# A minibinder for a carboxymuconolactone decarboxylase family protein

The target is a carboxymuconolactone decarboxylase family protein from a Paracoccus species.

Target sequence: MNYFRAAPKVAKALMAMDEAGKDLSIPVALRELIKMRASQINGCAYCLDIHAPAARRAGLSQQKLDVLAAWRESPAFDTRERAALGWTEALTRIEATGAPDADYEALAAVFSEQERAEVTFVITSINTWNRFAVSFRAVHPIRNESTES

Starting binder sequence: DDVFDDFINYAQYEFQEFGAEDEFEEFLDKYQKAVKDKPLSDEEKKEILEKLIEEIDDDLEDLRLVLKFLFNFFFN

Backbone model:
């Protein structure tokens, strides 16, 4: 279903949300890390297909992306990344977690008030897009090497 | 891979969703001609794509909006 055509006012609201996310103080690599993790949890293939190459272009190593789903077990993530990932999981699974104070305190220890709002905005924004993409069955292209010159 | 090729692939799908396959062929042809005859920076290629998106007919305004979203996803 093409919700941009079916509900243009909804599309404009989503676009405004997305435009606010273009000029944040937190690094693009961190934003892409958040988007990848939320998209894994929500099972959004469309968002994973868009954001995995974007994450690599932003400087995230392939190793980080390969182990991202098990980030708690990996030494590849620094303290700020780990705080953002914990908050990502807490808010993405909010019906189970209730956004625990411990996760927020970990975030507050390494992010300013502005940065915490921005991290939270990226998390809620990608979750919004995950829900639209999954619920309306958005389809990512299949790459064919003979058609990708 | 090339982010411009990825964008074109996603754009093609959206043109198809709007029943605008002929308009995609025109869009792609214009882009390819603009980048073929001279070396362009990534910023110059982005400007060309933005211009082509804005030139989409007003009766396809919703397609133009979707392509602006895709552009932002791929290029900020």
């Amino acid at each position: 279903m093409n919700y941009f055509r079916a509900a243009p006012k909804v599309a404009k609201a989503l676009m405004a949300m997305d435009e606010a996310g273009k000029d944040l103080s937190i690094p693009v690599a961190l934003r892409e890390l958040i988007k990848m993790r939320a998209s894994q949890i929500n099972g959004c293939a469309y968002c994973l297909d868009i954001h995995a190459p974007a994450a690599r272009r932003a400087g995230l190593s392939q190793q980080k992306l390969d182990v991202l789903a098990a980030w708690r077990e990996s030494p590849a993530f620094d303290t700020r990344e780990r705080a953002a990932l914990g908050w990502t999981e807490a808010l993405t699974r909010i019906e189970a977690t209730g956004a625990p104070d411990a996760d927020y305190e970990a975030l507050a220890a390494v992010f300013s008030e502005q940065e915490r709002a921005e991290v939270t905005f990226v998390i809620t924004s990608i979750n919004t897009w995950n829900r639209f993409a999954v619920s309306f069955r958005a389809v990512h292209p299949i790459r064919n090497e003979s058609t990708e010159s | 891979d090339d982010v411009f090729d990825d964008f074109i692939n996603y754009a093609q799908y959206e043109f198809q969703e709007f029943g605008a396959e002929d308009e995609f062929e025109e869009f792609l042809d214009k882009y390819q001609k603009a980048v073929k005859d001279k070396p362009l920076s990534d910023e110059e290629k982005k400007e060309i794509l933005e211009k082509l998106i804005e030139e989409i007919d007003d009766d396809l305004e919703d397609l133009r909006l979707v392509l602006k979203f895709l552009f932002n996803f791929f290029f900020n």

Nothing here was measured in a laboratory: the structures and every effect on binding are a model's predictions.

## Helix 1 and helix 4 at Tyr10 and Phe69

Problem: In this mutant, Tyr10 to Ala in the binder's helix 1 is joined by Phe69 to Ala in its helix 4. How does the binder fare without these two aromatic rings?

Solution: The mutant is predicted to diminish binding by a large margin, so the starting design remains the working design. There, Tyr10 lies against the target's Tyr46, Ile50, His140 and Pro141 and hydrogen-bonds to Asp49, while Phe69 sits against the target's Phe4, Leu14, Met15 and Trp129. With both rings gone, the model offers no binding pose it trusts, so no new contacts can be read. Alanine is probably too small to fill in for either ring, but this pair cannot show which loss matters more.

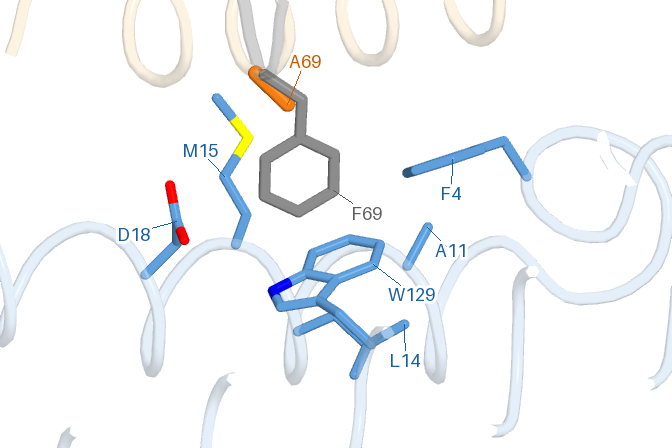
Phe69 to Ala, with the old side chain in gray, the new one in orange and target residues including Phe4, Met15 and Trp129 in blue; the mutant is laid onto the earlier design's pose. Throughout, dashed lines are the polar contacts of just the one model drawn; some don't hold up in repeat predictions, and the text doesn't count them.

## Helix 1 beside the target's loops

Problem: Further along helix 1, Phe18 to Tyr adds a hydroxyl group to the ring. What does that do?

Solution: Predicted binding stays about level, and the working design keeps Phe18. The phenylalanine touches the target's Asn2 and Arg5. Tyrosine still touches Arg5 and now hydrogen-bonds to Asn2. The contacts do not explain why this extra bond brings no predicted gain.

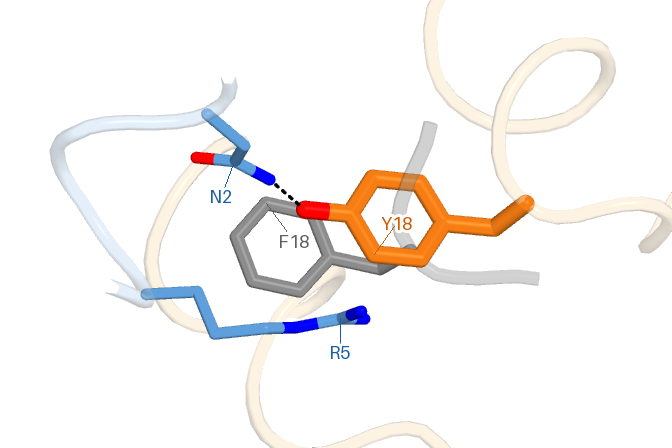
Phe18 to Tyr, beside the target's Asn2 and Arg5.

Problem: Tyr13 to Ile, also in helix 1, swaps an aromatic side chain for a branched, greasy one. Is that a good trade?

Solution: This mutant ranks better in the predictions and becomes the new working design. Tyr13 touches only Val139, in a loop of the target. Ile13 keeps that contact and adds the neighbouring His140 and Pro141. A fully nonpolar side chain probably suits Val139 and Pro141 better than one carrying a hydroxyl.

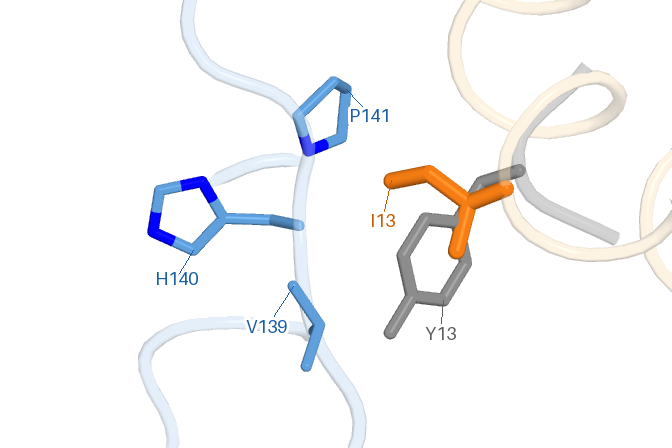
Tyr13 to Ile, beside the target's Val139, His140 and Pro141.

Problem: Ile13 to Leu tries a close relative at the same position. Does the shape of the greasy side chain matter?

Solution: No clear difference is predicted, and Ile13 stays. Leu13 gives up Val139 but holds on to His140 and Pro141. The two side chains are alike in size and both nonpolar, which probably accounts for the level result.

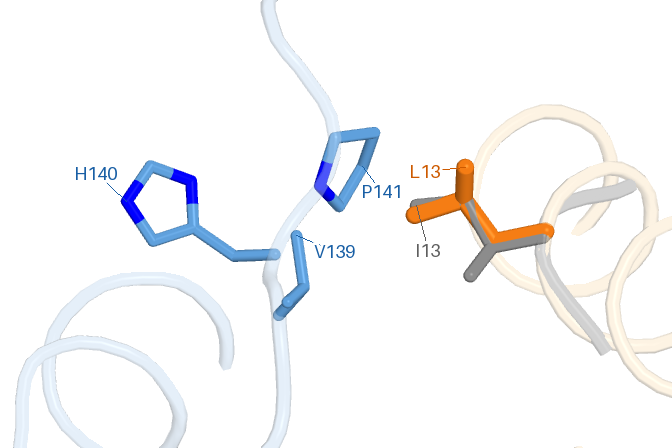
Ile13 to Leu, beside the target's Val139, His140 and Pro141.

## From Tyr10 across to the end of helix 4

Problem: Tyr10 to Arg in helix 1 is combined with Val66 to Ala in helix 4. Can a long, charged side chain take the tyrosine's place?

Solution: The mutant is a far poorer predicted binder, and the working design is unchanged. It loses a tyrosine that touches four target residues and bonds to Asp49, along with a valine that touches the target's Phe4. The model again has no pose it trusts, so the new contacts stay unknown. A positive charge is probably a poor stand-in for an aromatic ring here, though the smaller Ala66 may share the blame.

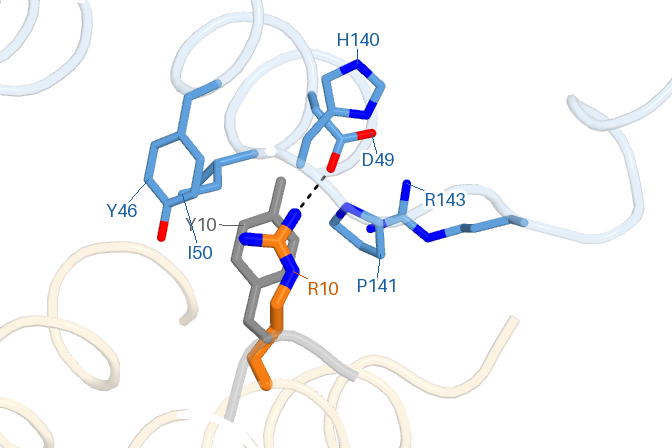
Tyr10 to Arg, among target residues including Tyr46, Asp49, Ile50 and Pro141.

Problem: Two helix 4 changes come together, Phe69 to Met and Phe74 to Glu. How much do these rings matter?

Solution: Predicted binding is about the same, so both phenylalanines stay. Met69 still reaches the target's Phe4, Met15 and Trp129, and it adds Ala11. Position 74 merely grazes Ile50 and Arg57 with either side chain. Elsewhere, the binder's Glu14 and Glu17 gain hydrogen bonds to the backbone of the target's Met1. Methionine, also large and nonpolar, probably covers for the lost ring at 69.

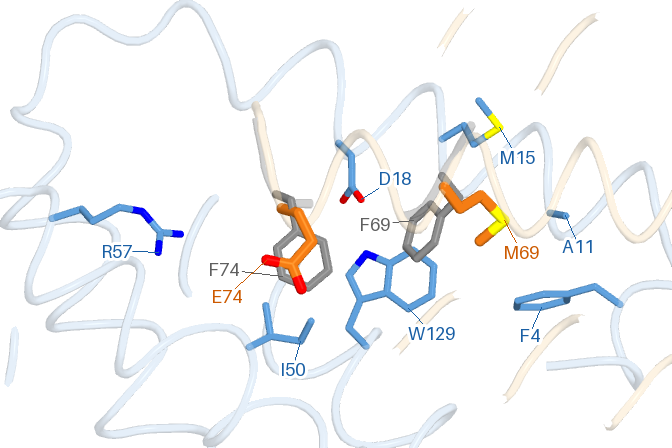
Phe69 to Met and Phe74 to Glu, near target residues including Phe4, Met15, Ile50 and Trp129.

Problem: In helix 1, Val3 to Trp and Tyr10 to Trp are made together. Do larger aromatic side chains serve as well?

Solution: This mutant is predicted to impair binding severely and is set aside. Val3 had rested against the target's Arg57, and Tyr10 had its four neighbours and its bond to Asp49. No trustworthy pose comes back for the pair. Tryptophan is aromatic but bulkier than tyrosine, so it may simply not fit at position 10, though Trp3 could also be at fault.

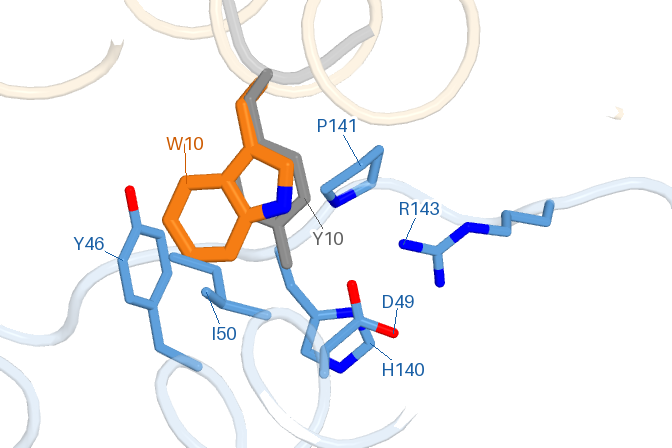
Tyr10 to Trp, laid onto the earlier design's pose, near target residues including Tyr46, Asp49, Ile50 and Pro141.

Problem: Helix 4 takes two changes, Asp62 to Thr and Phe74 to Trp. What follows from a lost charge and a bigger ring?

Solution: Little changes in the predicted ranking, and the working design stands. Asp62 touches the target's Arg5, whereas Thr62 touches Phe4. Trp74 makes firm contact with Ile50, Pro53 and Arg57, where Phe74 only brushed two of them. Against that, the binder's Phe69 loses its contact with Phe4. Gains and losses may roughly cancel.

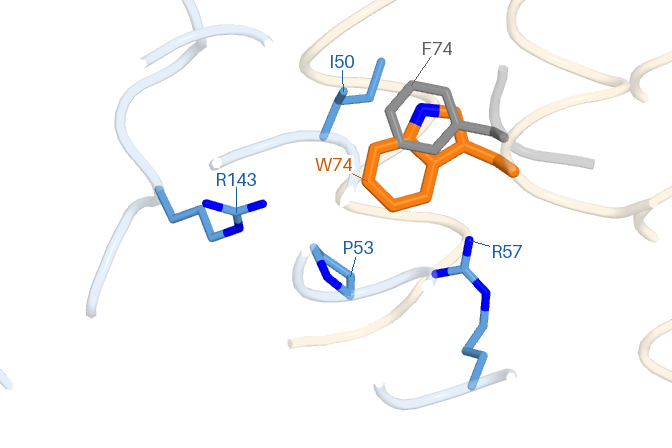
Phe74 to Trp, near the target's Ile50, Pro53, Arg57 and Arg143.

## The binder's first residue and the middle of helix 4

Problem: Asp1 to Lys, in the loop before helix 1, is paired with Leu65 to His in helix 4. How does the binder take a reversed charge and a more polar side chain?

Solution: The mutant ranks worse by prediction, and neither change is kept. Asp1 lightly touches the target's Arg56 and Arg57, while Lys1 makes no lasting contact. Leu65 sits against Lys12 and Met15, but His65 only skims Met15. A positive lysine is probably unwelcome beside two arginines, though the weakened contact at 65 may matter as much.

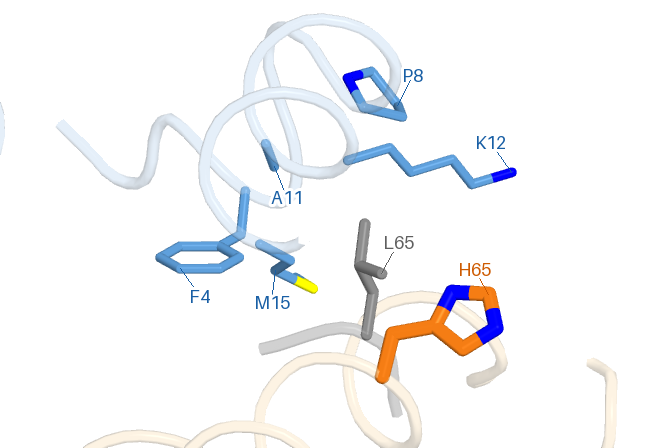
Leu65 to His, near target residues including Lys12 and Met15.

Problem: Tyr10 to Asp in helix 1 is combined with Asn72 to Gln in helix 4. What does a small, negative side chain do at position 10?

Solution: It comes with a large predicted loss of binding, and the working design is retained. Before the changes, Tyr10 has its usual contacts, and Asn72 both touches and hydrogen-bonds to the target's Lys22. Afterwards the model cannot settle on a reliable pose. Aspartate would bring a second negative charge close to the target's Asp49, a likely handicap, but the change at 72 cannot be ruled out.

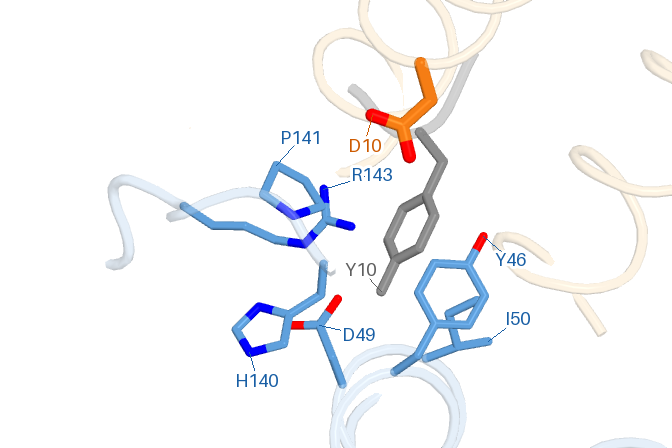
Tyr10 to Asp, near target residues including Tyr46, Asp49, Ile50 and Pro141.

Problem: Tyr10 to Phe removes only a hydroxyl, and Ile13 to Thr, also in helix 1, brings in a smaller, more polar side chain. How do they do together?

Solution: They are predicted to weaken binding greatly, so Tyr10 and Ile13 remain. Phe10 keeps all four neighbours and touches Asp49 too, but the hydrogen bond to Asp49 is gone, since phenylalanine has no hydroxyl to make it. Thr13 keeps Pro141 and loses Val139 and His140. New hydrogen bonds from the binder's Glu14 to the target's Tyr46 and to the backbone of Met1 do not rescue the prediction. Either change could be the costly one.

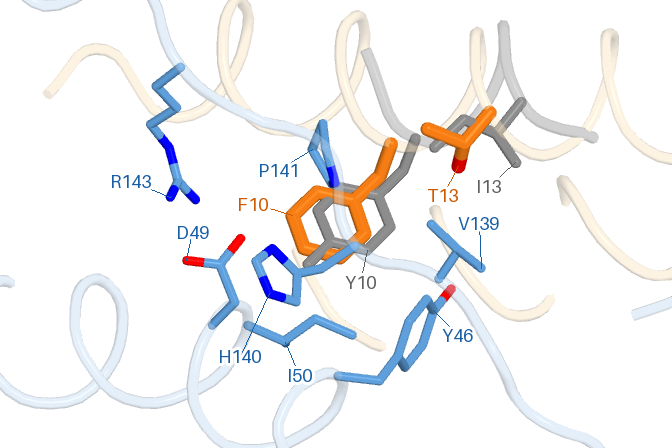
Tyr10 to Phe and Ile13 to Thr, near target residues including Asp49, Val139, His140 and Pro141.

Problem: Tyr10 to Phe returns, now with Leu65 to Met in helix 4. Does the new partner alter the picture?

Solution: This is a poorer predicted binder than the working design, which stays in place. Phe10 again keeps its neighbours and lacks the bond to Asp49. Met65 exchanges firm contact with Lys12 and Met15 for faint touches on Pro8 and Ala11. Both losses may count, in unknown shares.

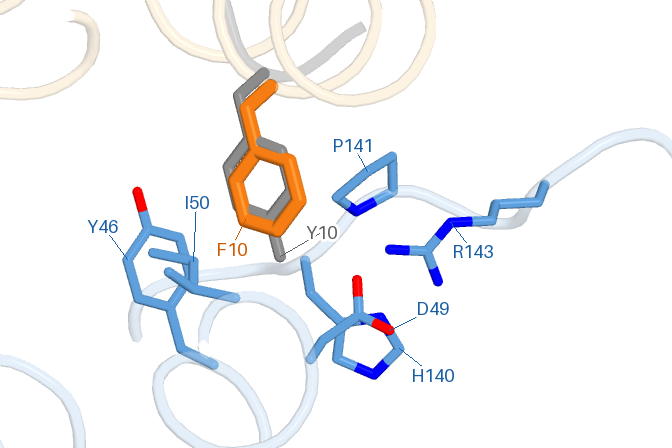
Tyr10 to Phe, near target residues including Tyr46, Asp49, Ile50 and Pro141.

Problem: Asp5 to Lys in helix 1 reverses a charge, while Val66 to Leu in helix 4 lengthens a greasy side chain. What does the pair do?

Solution: The pair is predicted to improve binding, and both changes enter the working design. Position 5 has no lasting contact with the target before or after, and both Val66 and Leu66 touch Phe4. Around them, the binder's Asp62 gains contact with the target's Pro8, while Phe69 lets go of Phe4. These contacts do not explain the gain or divide it between the two.

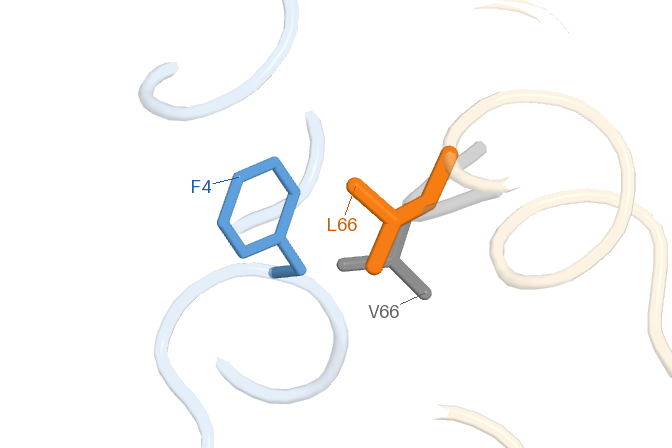
Val66 to Leu, beside the target's Phe4.

## Helix 1 at the target's Arg57 and Asn2, and helix 4 at its Ile50

Problem: Val3 to Arg and Glu17 to Leu sit near opposite ends of helix 1. How does the interface respond?

Solution: The mutant is predicted to strengthen binding and becomes the working design, with both changes carried forward. Val3 and Arg3 both touch the target's Arg57, although arginine brings a like charge close to it. Glu17 met Asn2 through a backbone hydrogen bond, whereas Leu17 rests against it. Tyr10 also gains contact with His140, and Glu14 hydrogen-bonds to Tyr46, which may help offset the like charges. Neither change can claim the gain alone.

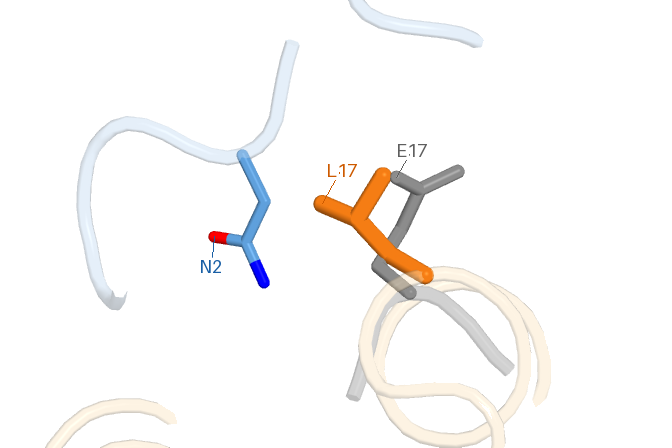
Glu17 to Leu, beside the target's Asn2.

Problem: Asp59 to Phe, in a loop, is paired with Phe73 to Leu in helix 4. Can a smaller, non-aromatic side chain serve at 73?

Solution: The predicted ranking is worse, and Phe73 is kept along with Asp59. Position 59 has no lasting contact with the target in either form. Phe73 lies against Ile50 and His51, but Leu73 barely meets Asp18. Tyr10 also loses its hydrogen bond to the backbone of Ile50, and Phe74 loses its contact with Ile50. Leucine is probably too small to hold the phenylalanine's place.

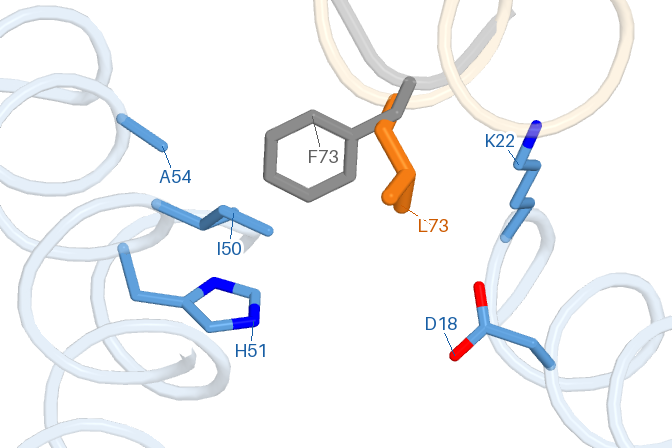
Phe73 to Leu, near target residues including Asp18, Ile50 and His51.

Problem: Ile13 to Val in helix 1 trims a greasy side chain, and Phe69 to His in helix 4 puts in a more polar ring. What do they do together?

Solution: Together they are predicted to impair binding, and the working design holds. Val13 still touches Pro141 and adds Val139. His69 keeps Met15 and Trp129 but loses Asp18. Asp62 gains a salt bridge with the target's Arg5, yet Glu14 loses its bond to Tyr46. Histidine's polarity is probably a poor match for Met15 and Trp129, though Val13 is not cleared.

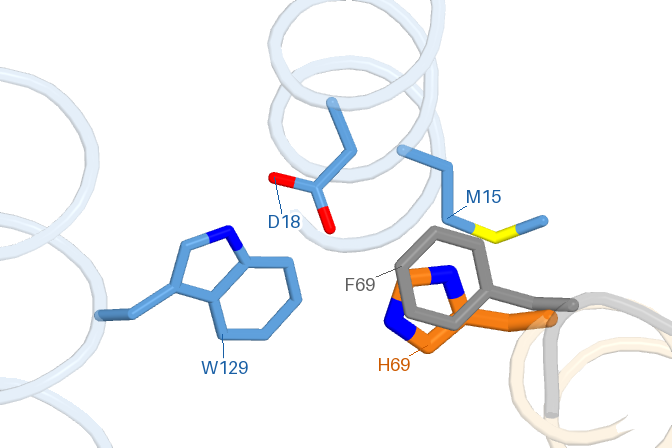
Phe69 to His, beside the target's Met15, Asp18 and Trp129.

## Helix 1 at Arg3 and Tyr10, and helix 4 at the target's Phe4

Problem: Arg3 to Pro and Tyr10 to His both fall in helix 1. Can a smaller, polar ring do the tyrosine's work?

Solution: The mutant ranks far worse in the predictions and is dropped. Pro3 no longer makes lasting contact, where Arg3 had touched Arg57. His10 still meets Tyr46, Ile50 and Pro141 but loses His140 and the hydrogen bonds to Asp49 and to the backbone of Ile50. A new salt bridge from the binder's Asp1 to Arg56 does not make up for this. The lost bonds at 10 are a likely cause, with Pro3 a possible second.

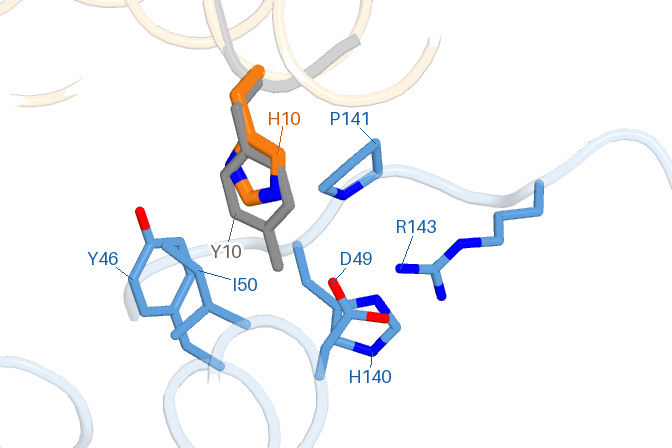
Tyr10 to His, near target residues including Tyr46, Asp49, Ile50 and His140.

Problem: Leu66 to Val, made alone, restores the original helix 4 side chain. Does the longer one matter by itself?

Solution: Predicted binding is about the same, and Leu66 stays. Valine still touches the target's Phe4, though Tyr10 loses His140 and Glu14 loses its bond to Tyr46. Either greasy side chain probably satisfies Phe4.

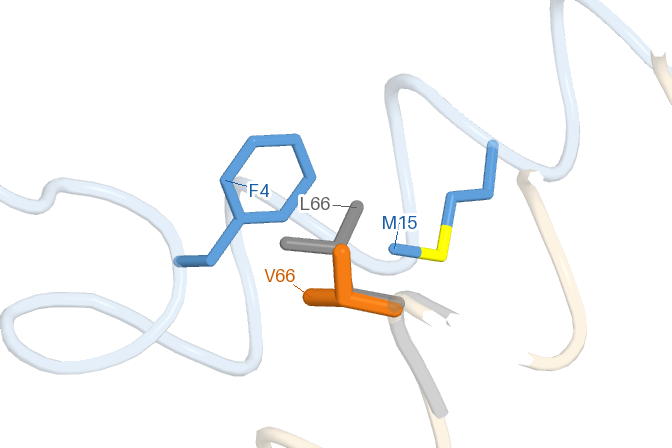
Leu66 to Val, near the target's Phe4 and Met15.

Problem: Arg3 to Glu reverses a charge in helix 1, and Leu70 to Ile reshapes a greasy side chain in helix 4. What happens near Arg57?

Solution: The pair is predicted to diminish binding greatly, and the working design stands. Glu3 touches Arg57 and forms a salt bridge with it, where Arg3 had faced a like charge. Position 70 only grazes the target in either form, and Glu14 loses its bond to Tyr46. The contacts do not explain so large a loss.

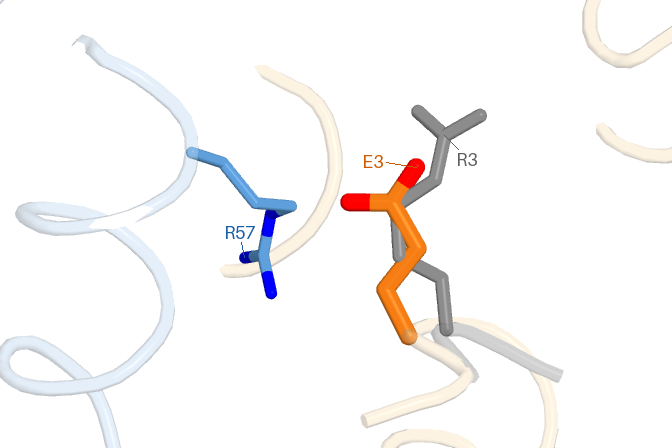
Arg3 to Glu, beside the target's Arg57.

## The final design

The best design overall is the one that took in Val3 to Arg and Glu17 to Leu, on top of Tyr13 to Ile, Asp5 to Lys and Val66 to Leu. It is predicted to bind far better than the starting design.

Final binder sequence: DDRFKDFINYAQIEFQLFGAEDEFEEFLDKYQKAVKDKPLSDEEKKEILEKLIEEIDDDLEDLRLLLKFLFNFFFN

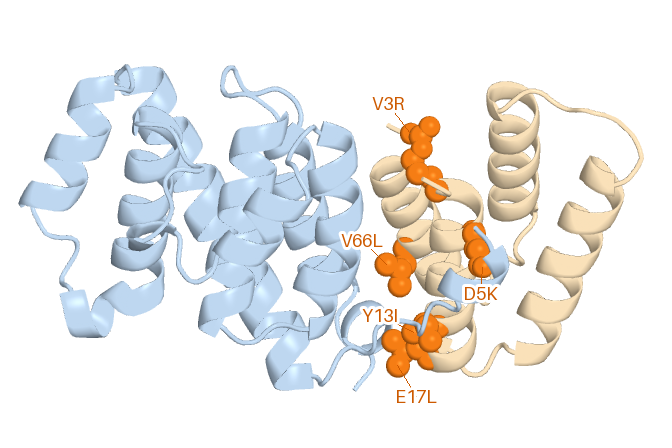
The whole final complex, with the target in pale blue, the binder in pale orange and the side chains that differ from the start as orange spheres.

## What this target wants from a binder

The predictions favor a tyrosine at binder position 10, set among the target's Tyr46, Ile50, His140 and Pro141 and hydrogen-bonded to Asp49. Ala, Arg, Trp, Asp, Phe and His all came with predicted losses there, though always alongside a second change. Packing without that hydrogen bond, as with Phe, did not appear to be enough.

Position 13 favors a nonpolar side chain facing the loop at Val139 to Pro141. Ile beat Tyr and matched Leu, each as a lone change, while Thr and Val were tried only in losing pairs.

In helix 4, position 69 seems to want a large, nonpolar side chain near Met15 and Trp129. Phe serves and Met seems tolerated, while Ala and His, each tried only in a losing pair, look best avoided. Leu65 and Phe73 look worth keeping, on evidence from pairs alone. At 66, Leu and Val do about equally well against Phe4.

Arg3 and Leu17 arrived together in a predicted gain, so their shares are unknown. Replacing Arg3 with Pro or Glu came with large losses, again in pairs, and the salt bridge from Glu3 shows that an apparently favorable charge contact need not improve the prediction. Positions 18 and 74 seem more forgiving.